User: The target is a sodium:proton antiporter from Pseudomonadota.

Target sequence: MRRVTAALGLTGRFVRALVLSAWQTVRVIFRASTDADRAPVPAFVRVRFAPMTETGAALLGCMVSLTPGTTTLDIDMGQHELLVHVLDRADIDGLVDGIRTDFEPGLLALFGTGEGA

Starting antibody Fv, numbered sequentially along each chain: VH: QVQLKQSGAELVRPGASVKLSCKASGYNFTYSAYNWLKKRPGQGLEWIARIDPEDGEIYYNENFKDKATLTAEKSSSNVYMQLSSLTSEDSAVYFCARTYSKDIKVLDGFEQVWGTGTTVTVSS VL: DIVMTQSQKFMSTSGGDRVSITCKTSQNLGNDVAWFQQKPGQSPKLLIYSASNRHTGVSDRFTGSGSGTEFIFTISYAQSEDLADYFCHQDTSLPWTFGAGTKLELK

Computed backbone of the complex, before any changes:
Amino acid sequence: MRRVTAALGLTGRFVRALVLSAWQTVRVIFRASTDADRAPVPAFVRVRFAPMTETGAALLGCMVSLTPGTTTLDIDMGQHELLVHVLDRADIDGLVDGIRTDFEPGLLALFGTGEGA
Amino acid sequence: QVQLKQSGAELVRPGASVKLSCKASGYNFTYSAYNWLKKRPGQGLEWIARIDPEDGEIYYNENFKDKATLTAEKSSSNVYMQLSSLTSEDSAVYFCARTYSKDIKVLDGFEQVWGTGTTVTVSS
Amino acid sequence: DIVMTQSQKFMSTSGGDRVSITCKTSQNLGNDVAWFQQKPGQSPKLLIYSASNRHTGVSDRFTGSGSGTEFIFTISYAQSEDLADYFCHQDTSLPWTFGAGTKLELK
């Protein structure tokens, strides 16, 4: 009984995170259309994430990769870091904001392993 | 596009205090760290201090810990530096500069963004 | 504190010549040295990071080389808009430290 409720809650939170990621994508497109005069310069960025299970971290990496212009290259579970390739380094703040506000809270509720963030 | 706007020029008397501001725009304030620097004519730049608004950690250059006090106001995305007991040696241009917070590392780039500078003149 | 030493305070150019500025450091920094240009009344402008990488939009006339404790900044074809102060910088360790700067002047 409780496992079915937890599984439904997990599914609902996952779907919500995907919808939030899609909405973030729309916001990025609108911002890029207003600032598109400069040639993009890519970057490789390591971003620390709050402690979570391997499943949670894998989902975080997928959500980042579903965001236009960002691709998760590696997940370091020992240091709790994502290695992310960003097509335009001007978008690094948006990447971090997406992780901290759009993806990480829901994933921590489902897959957190340490102190609450 | 990340921008740092610093407060305007200050003309102050010896012994007074002044509070300089640095307003961040175009990014998330708490995902960055902010540094203050001093430039006097004929001298190199000197690093004064750094504040991390996320956790409130502040690091001071030993030479400035009795002179400068850093604060941050998250609601307005402002970082402040107060300089106390001003002397003619404090007449300089002061810059703020942003880096990413300690949880973020750009591997193949340079992450510093510099403000426009604030001239402080201490007159007798 | 990591000391960054630029031995020349002034350098002169006749225009179109090659100008090189040396920065020596008190500790091995690997390649973690940046070069800045600063004109009067302006913020420092990044030219070179990681010793040899040009920042976006910086002319290919500007180059950097060196590693460890000695770093060289070169302008291959100096022009009048290049008249400025140039200084090396490290942000590997707190406090951040800077070279005293080299002012490029027209001869």
């Amino acid at each position: 009984m409780r496992r079915v409720t937890a599984a439904l809650g997990l599914t609902g939170r996952f779907v919500r995170a995907l919808v939030l990621s899609a909405w973030q994508t729309v916001r990025v497109i609108f911002r890029a259309s207003t600032d598109a005069d400069r040639a993009p310069v890519p970057a490789f960025v390591r971003v620390r994430f709050a402690p979570m299970t391997e499943t949670g971290a894998a989902l975080l990496g997928c959500m980042v990769s579903l965001t236009p212009g960002t691709t998760t290259l590696d997940i370091d579970m020992g240091q709790h870091e994502l290695l992310v390739h960003v097509l335009d380094r001007a978008d690094i703040d948006g990447l971090v904001d997406g992780i901290r506000t759009d993806f990480e809270p829901g994933l921590l509720a489902l897959f957190g392993t340490g102190e609450g963030a | 596009q990340v921008q740092l706007k610093q407060s305007g020029a200050e003309l102050v008397r010896p012994g007074a205090s002044v509070k300089l501001s640095c307003k961040a725009s175009g990014y998330n304030f708490t995902y960055s760290a902010y540094n203050w620097l001093k430039k006097r004519p004929g001298q190199g730049l000197e690093w004064i201090a750094r504040i991390d608004p996320e956790d409130g950690e502040i690091y001071y250059n030993e030479n400035f810990k009795d002179k400068a006090t850093l604060t941050a106001e998250k609601s307005s995305s402002n970082v402040y530096m107060q300089l106390s007991s001003l002397t003619s040696e404090d007449s300089a241009v002061y810059f703020c500069a942003r880096t990413y917070s300690k949880d973020i590392k750009v591997l193949d780039g340079f992450e510093q963004v510099w403000g426009t500078g604030t001239t402080v003149t201490v007159s007798s | 504190d990591i000391v960054m030493t630029q031995s020349q305070k002034f350098m002169s150019t006749s225009g179109g010549d090659r100008v090189s500025i040396t920065c020596k450091t008190s500790q091995n920094l690997g390649n973690d040295v940046a070069w800045f240009q600063q004109k009067p009344g302006q913020s420092p402008k990044l030219l070179i990071y990681s010793a040899s990488n040009r920042h976006t939009g910086v002319s290919d006339r500007f180059t950097g080389s060196g590693s460890g404790t000695e770093f060289i900044f070169t302008i291959s074809y100096a022009q009048s808009e290049d008249l400025a102060d140039y200084f090396c910088h490290q942000d590997t360790s707190l406090p951040w430290t800077f070279g005293a700067g080299t002012k490029l002047e027209l001869k």

Advisor: All structures and binding outcomes here come from computed models of the complex, not from measurements.

User: What happens on changing heavy tyrosine 27 and tyrosine 31 both to lysine?

Advisor: Predicted binding is reduced, so the starting design remains the template. Heavy Tyr27 rests against target Asp93, whereas Lys27 finds no lasting partner. Heavy Lys31 keeps the tyrosine's contacts with target Val96, Asp97 and Arg100 and adds a salt bridge to Asp97. That charge pair apparently does not make up for removing the two rings.

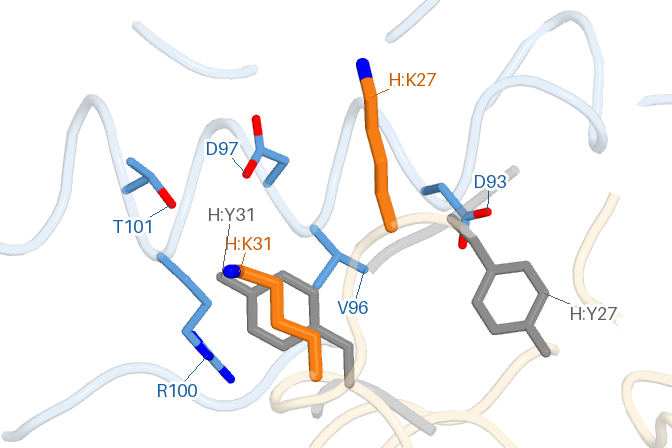
Lysines at heavy 27 and 31 near target Asp93, Val96, Asp97 and Arg100, with old side chains gray, new ones orange and target residues blue. Here and below, any dashes link polar atoms that lie close in one sampled model; only those that persist from model to model count as bonds in the text.

User: What about heavy leucine 107 to histidine with aspartate 108 to asparagine?

Advisor: Predicted binding is greatly reduced, and no reliable complex emerges. In the template, heavy Leu107 lies against target Phe44 and Arg46, while heavy Asp108 touches target Ala43 and Phe44. Both hydrogen-bond to the Phe44 backbone. Polar histidine may suit this patch poorly, but the trial cannot separate the substitutions.

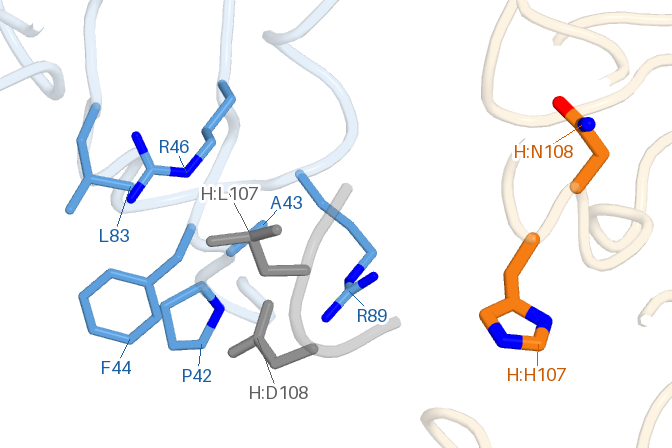
Heavy His107 and Asn108, overlaid on the template's pose, near target Ala43, Phe44, Arg46 and Arg89.

User: And heavy tyrosine 31 and isoleucine 104 both to aspartate?

Advisor: This pair sharply reduces predicted binding, leaving the antibody's placement uncertain. Both original side chains cover Val96 on a target helix. Burying carboxylates against that hydrophobic residue, close to acidic target Asp93 and Asp97, is probably costly.

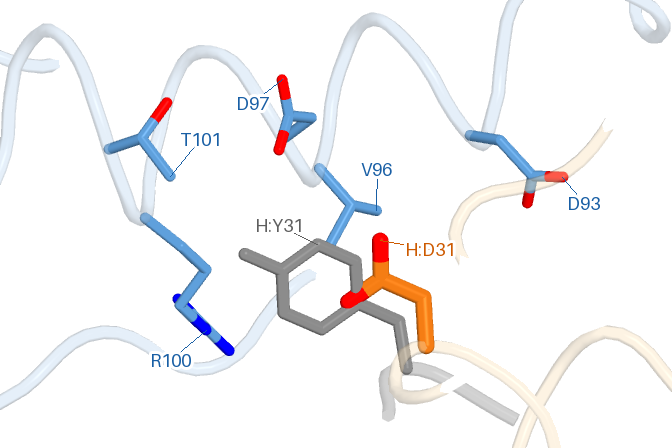
Heavy Asp31, overlaid on the template's pose, beside target Asp93, Val96 and Asp97.

User: How does heavy aspartate 103 to glutamate fare with valine 106 to asparagine?

Advisor: Predicted binding is much reduced, with no dependable structure to inspect. Heavy Asp103 originally meets target Arg48 through packing, a salt bridge and a backbone hydrogen bond. Heavy Val106 only grazes target Phe44, Val45, Arg89 and Ile92. Asparagine may be too polar there, though such light contacts do not clearly explain the loss.

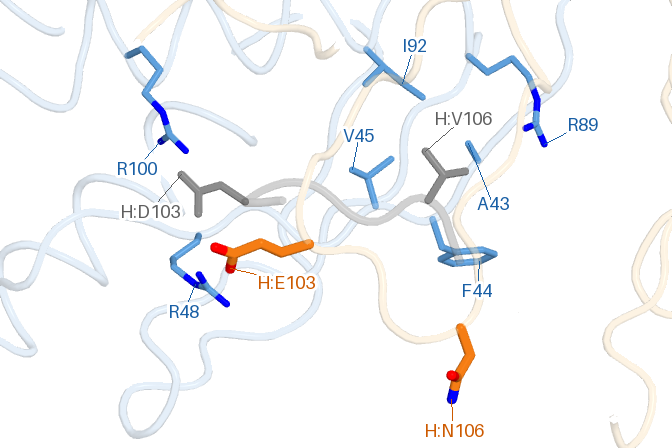
Heavy Glu103 and Asn106, overlaid on the template's pose, near target Val45, Arg48 and Ile92.

User: Suppose heavy aspartate 103 to glutamate comes with tyrosine 100 to glutamine instead?

Advisor: Again, predicted binding is greatly reduced. Heavy Gln100 loses the tyrosine's packing against target Ile92. Heavy Glu103 keeps the backbone bond to target Arg48, but its salt bridge moves to target Arg100. Heavy Tyr27 also leaves target Asp93. Uncovering Ile92 and lengthening the acid could both contribute.

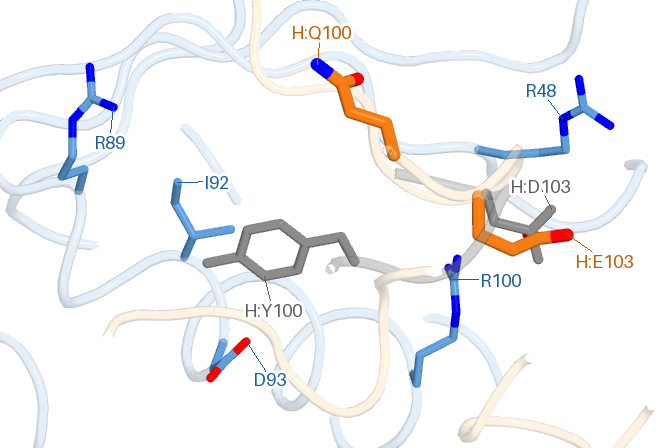
Heavy Gln100 and Glu103 with target Arg48, Ile92, Asp93 and Arg100.

User: What of heavy tyrosine 31 to isoleucine plus aspartate 103 to methionine?

Advisor: Predicted binding is essentially unchanged, and the template stays. Heavy Ile31 keeps target Val96 and touches Asp93 in place of Asp97 and Arg100, while heavy Tyr27 loses its Asp93 contact. Heavy Met103 retains the packing and backbone bond with target Arg48, suggesting that the salt bridge there is dispensable.

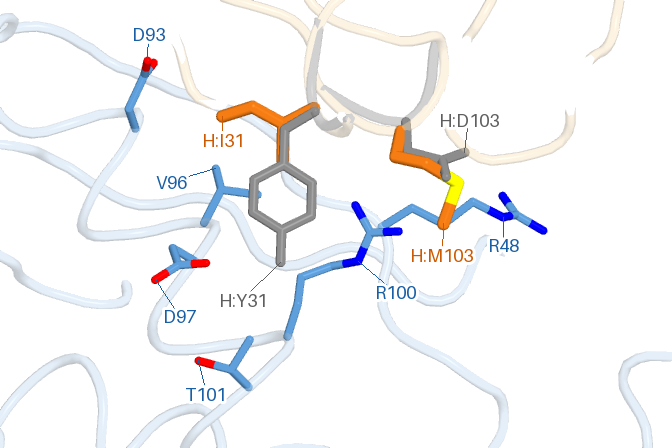
Heavy Ile31 and Met103 with target Arg48, Asp93 and Val96.

User: And heavy tyrosine 100 to arginine with aspartate 103 to glycine?

Advisor: Predicted binding is improved, and both substitutions enter the template. Heavy Arg100 still lies against target Ile92 and adds a salt bridge to target Asp93, although heavy Tyr27 loses its contact there. Arginine's long stem and charged tip seem well matched to these hydrophobic and acidic neighbours. Heavy Gly103 keeps only the backbone bond to target Arg48. Neither substitution can be credited alone.

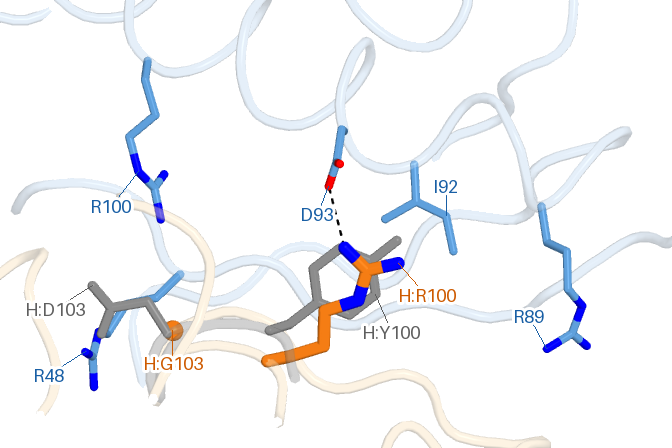
Heavy Arg100 and Gly103 with target Arg48, Ile92 and Asp93.

User: What follows from heavy glutamate 54 to tryptophan and aspartate 108 to tyrosine?

Advisor: Predicted binding is strongly reduced, and the complex becomes uncertain. In the template, heavy Glu54 forms a salt bridge with target Arg100, and heavy Asp108 forms one with target Arg89. Neutral rings cannot preserve these pairs and may also crowd the interface.

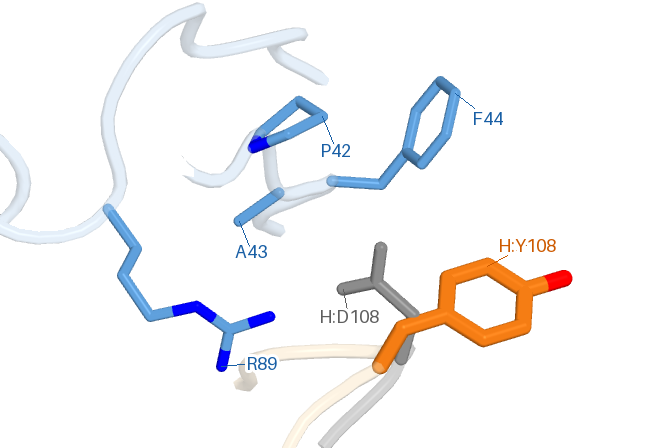
Heavy Tyr108 with target Pro42, Ala43, Phe44 and Arg89.

User: How about heavy aspartate 108 to asparagine with glycine 109 to leucine?

Advisor: This pair improves predicted binding and is carried into the template. Heavy Asn108 gives up the aspartate's bonds to target Arg89, keeps its contacts with Ala43 and Phe44, and gains a hydrogen bond to the target Pro42 backbone. Unlike a carboxylate, its amide can donate hydrogen bonds. Where heavy Gly109 only brushes target Arg89, Leu109 settles against both Val41 and Arg89. Either change may drive the gain, and asparagine's acceptance here casts suspicion on heavy His107 in the earlier pairing.

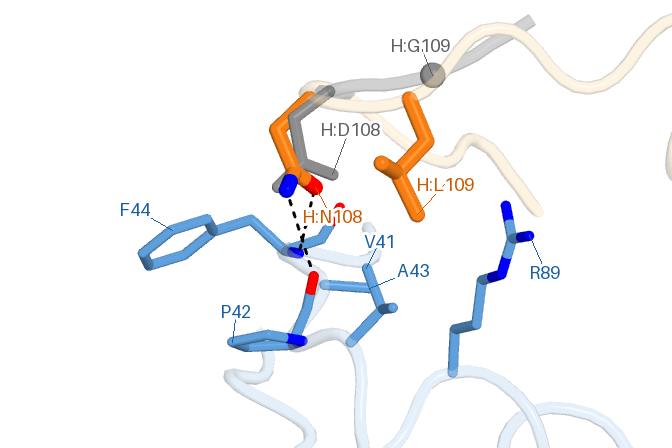
Heavy Asn108 and Leu109 with target Val41, Pro42, Phe44 and Arg89.

User: What about heavy phenylalanine 110 to tyrosine and glutamate 111 to aspartate?

Advisor: Although both are conservative, predicted binding is greatly reduced, with no trustworthy placement. Heavy Glu111 forms a salt bridge with target Arg89, which a shorter aspartate may not reach. Heavy Phe110 has no consistent target contact, so contacts cannot explain any part it plays.

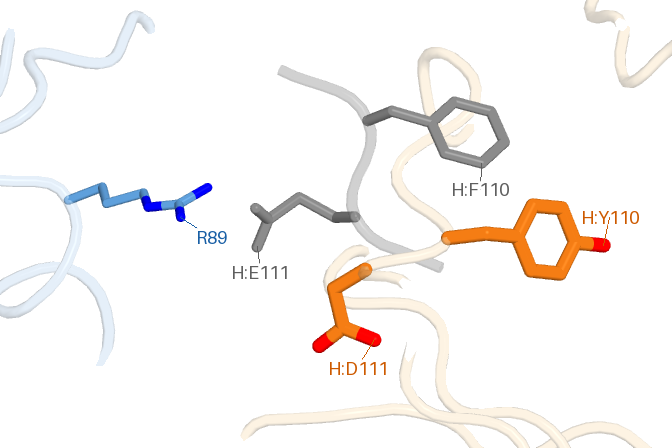
Heavy Tyr110 and Asp111, overlaid on the template's pose, with target Arg89.

User: And heavy asparagine 108 to leucine with leucine 109 to phenylalanine?

Advisor: Predicted binding is severely reduced, and no convincing complex forms. Leucine's side chain cannot reproduce heavy Asn108's hydrogen bonds to the target backbone at Pro42 and Phe44. A rigid ring at heavy 109 may also fit target Val41 and Arg89 less well.

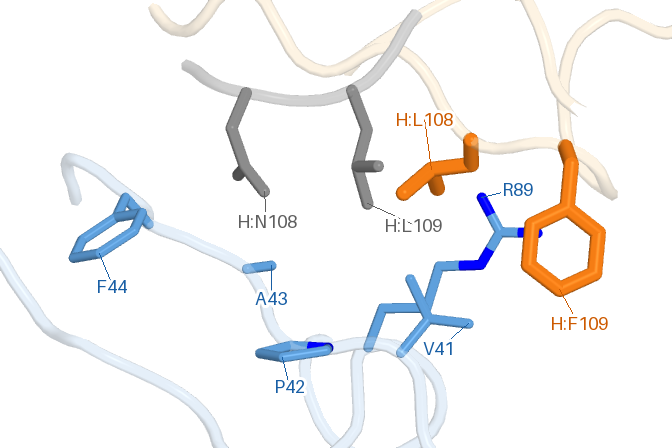
Heavy Leu108 and Phe109, overlaid on the template's pose, near target Val41, Pro42, Phe44 and Arg89.

User: What does heavy arginine 100 to lysine do alongside valine 106 to serine?

Advisor: Together they greatly reduce predicted binding and leave the arrangement unresolved. Lysine keeps the charge but may not match heavy Arg100's fit to target Ile92 and Asp93. Heavy Val106 sits against target Val45 in this template, a hydrophobic contact that small, polar serine would probably weaken.

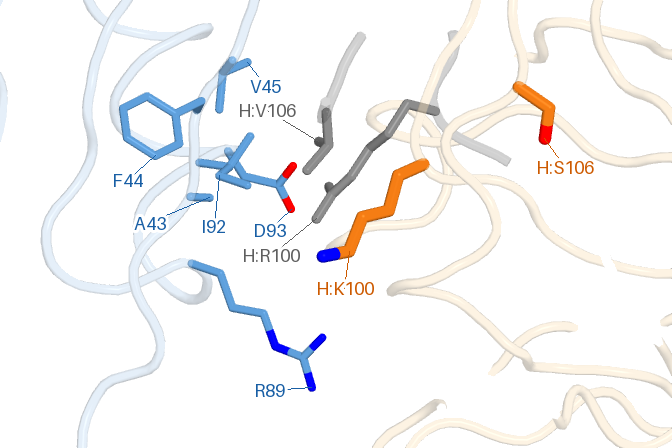
Heavy Lys100 and Ser106, overlaid on the template's pose, near target Val45, Ile92 and Asp93.

User: How about heavy tyrosine 31 to histidine and asparagine 108 to alanine?

Advisor: Predicted binding is much reduced, without a reliable bound structure. The template's heavy Tyr31 spans target Asp93, Val96 and Asp97 and hydrogen-bonds to Asp97, a reach histidine may lack. Alanine also removes the heavy 108 amide that engages the target backbone.

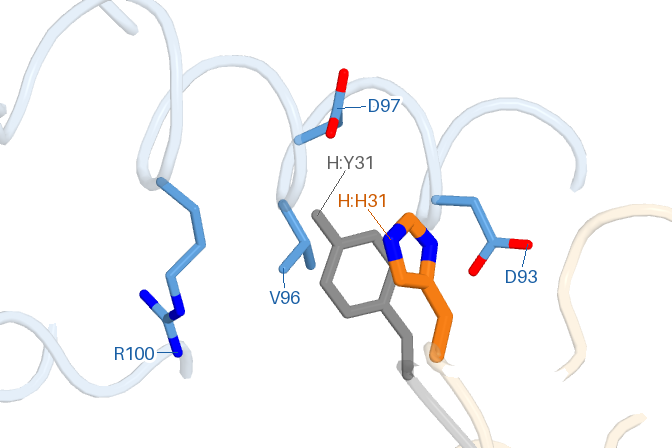
Heavy His31, overlaid on the template's pose, beside target Asp93, Val96 and Asp97.

User: And heavy isoleucine 104 to methionine with leucine 107 to phenylalanine?

Advisor: Predicted binding is sharply reduced, and the antibody cannot be placed with confidence. In the template, heavy Ile104 meets target Val96, and heavy Leu107 meets target Phe44 and Arg46. Both replacements remain hydrophobic, so shape probably matters at one or both sites.

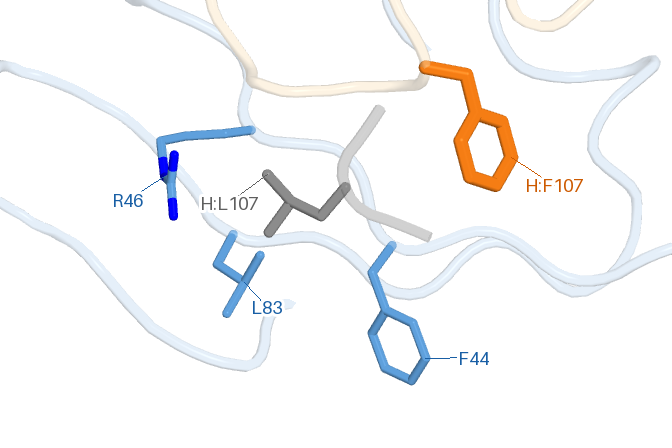
Heavy Phe107, overlaid on the template's pose, near target Phe44, Arg46 and Leu83.

User: Which design is best overall, and what does this target want from a binder?

Advisor: The best carries heavy tyrosine 100 to arginine, aspartate 103 to glycine, aspartate 108 to asparagine and glycine 109 to leucine, all in CDR-H3, with the light chain unaltered. Its predicted binding is greatly improved over the start, and its interface is modelled with confidence.

Final sequence: VH: QVQLKQSGAELVRPGASVKLSCKASGYNFTYSAYNWLKKRPGQGLEWIARIDPEDGEIYYNENFKDKATLTAEKSSSNVYMQLSSLTSEDSAVYFCARTRSKGIKVLNLFEQVWGTGTTVTVSS VL: DIVMTQSQKFMSTSGGDRVSITCKTSQNLGNDVAWFQQKPGQSPKLLIYSASNRHTGVSDRFTGSGSGTEFIFTISYAQSEDLADYFCHQDTSLPWTFGAGTKLELK

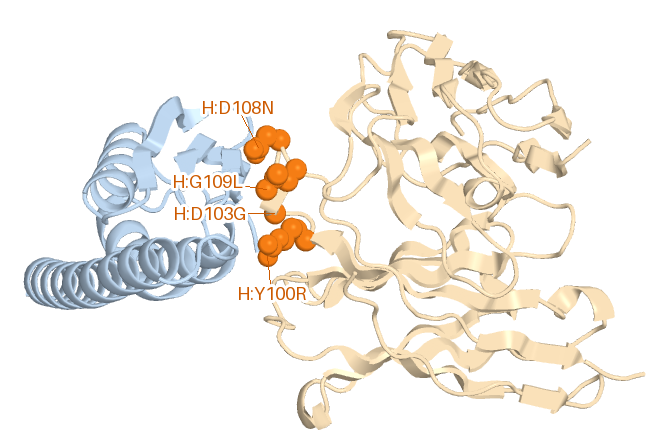
The final complex, with the target pale blue, the binder pale orange and side chains that differ from the start as orange spheres.

The predictions favor a CDR-H3 that pairs with the target's strand, with backbone hydrogen bonds from heavy 103, 105 and 107 to target Arg48, Arg46 and Phe44 respectively. Heavy 103 needs no charge. Nearby, they favor branched hydrophobic side chains: heavy Ile104 on target Val96, Val106 on target Val45, Leu107 on target Phe44 and Arg46, and Leu109 on target Val41 and Arg89. At heavy 108, a small amide suits the target backbone.

Against the target's helical residues, they favor heavy Arg100 at target Ile92 and Asp93, heavy Tyr31 at target Val96 and Asp97, and heavy Glu54 and Glu111 opposite target Arg100 and Arg89 respectively.

Because the substitutions come in pairs, individual blame is uncertain. Still, the predictions argue against polar residues at the hydrophobic positions, nonpolar or aromatic side chains at heavy 108, glutamate at heavy 103, and disturbing heavy Glu54 or Glu111. Even conservative swaps can greatly reduce predicted binding.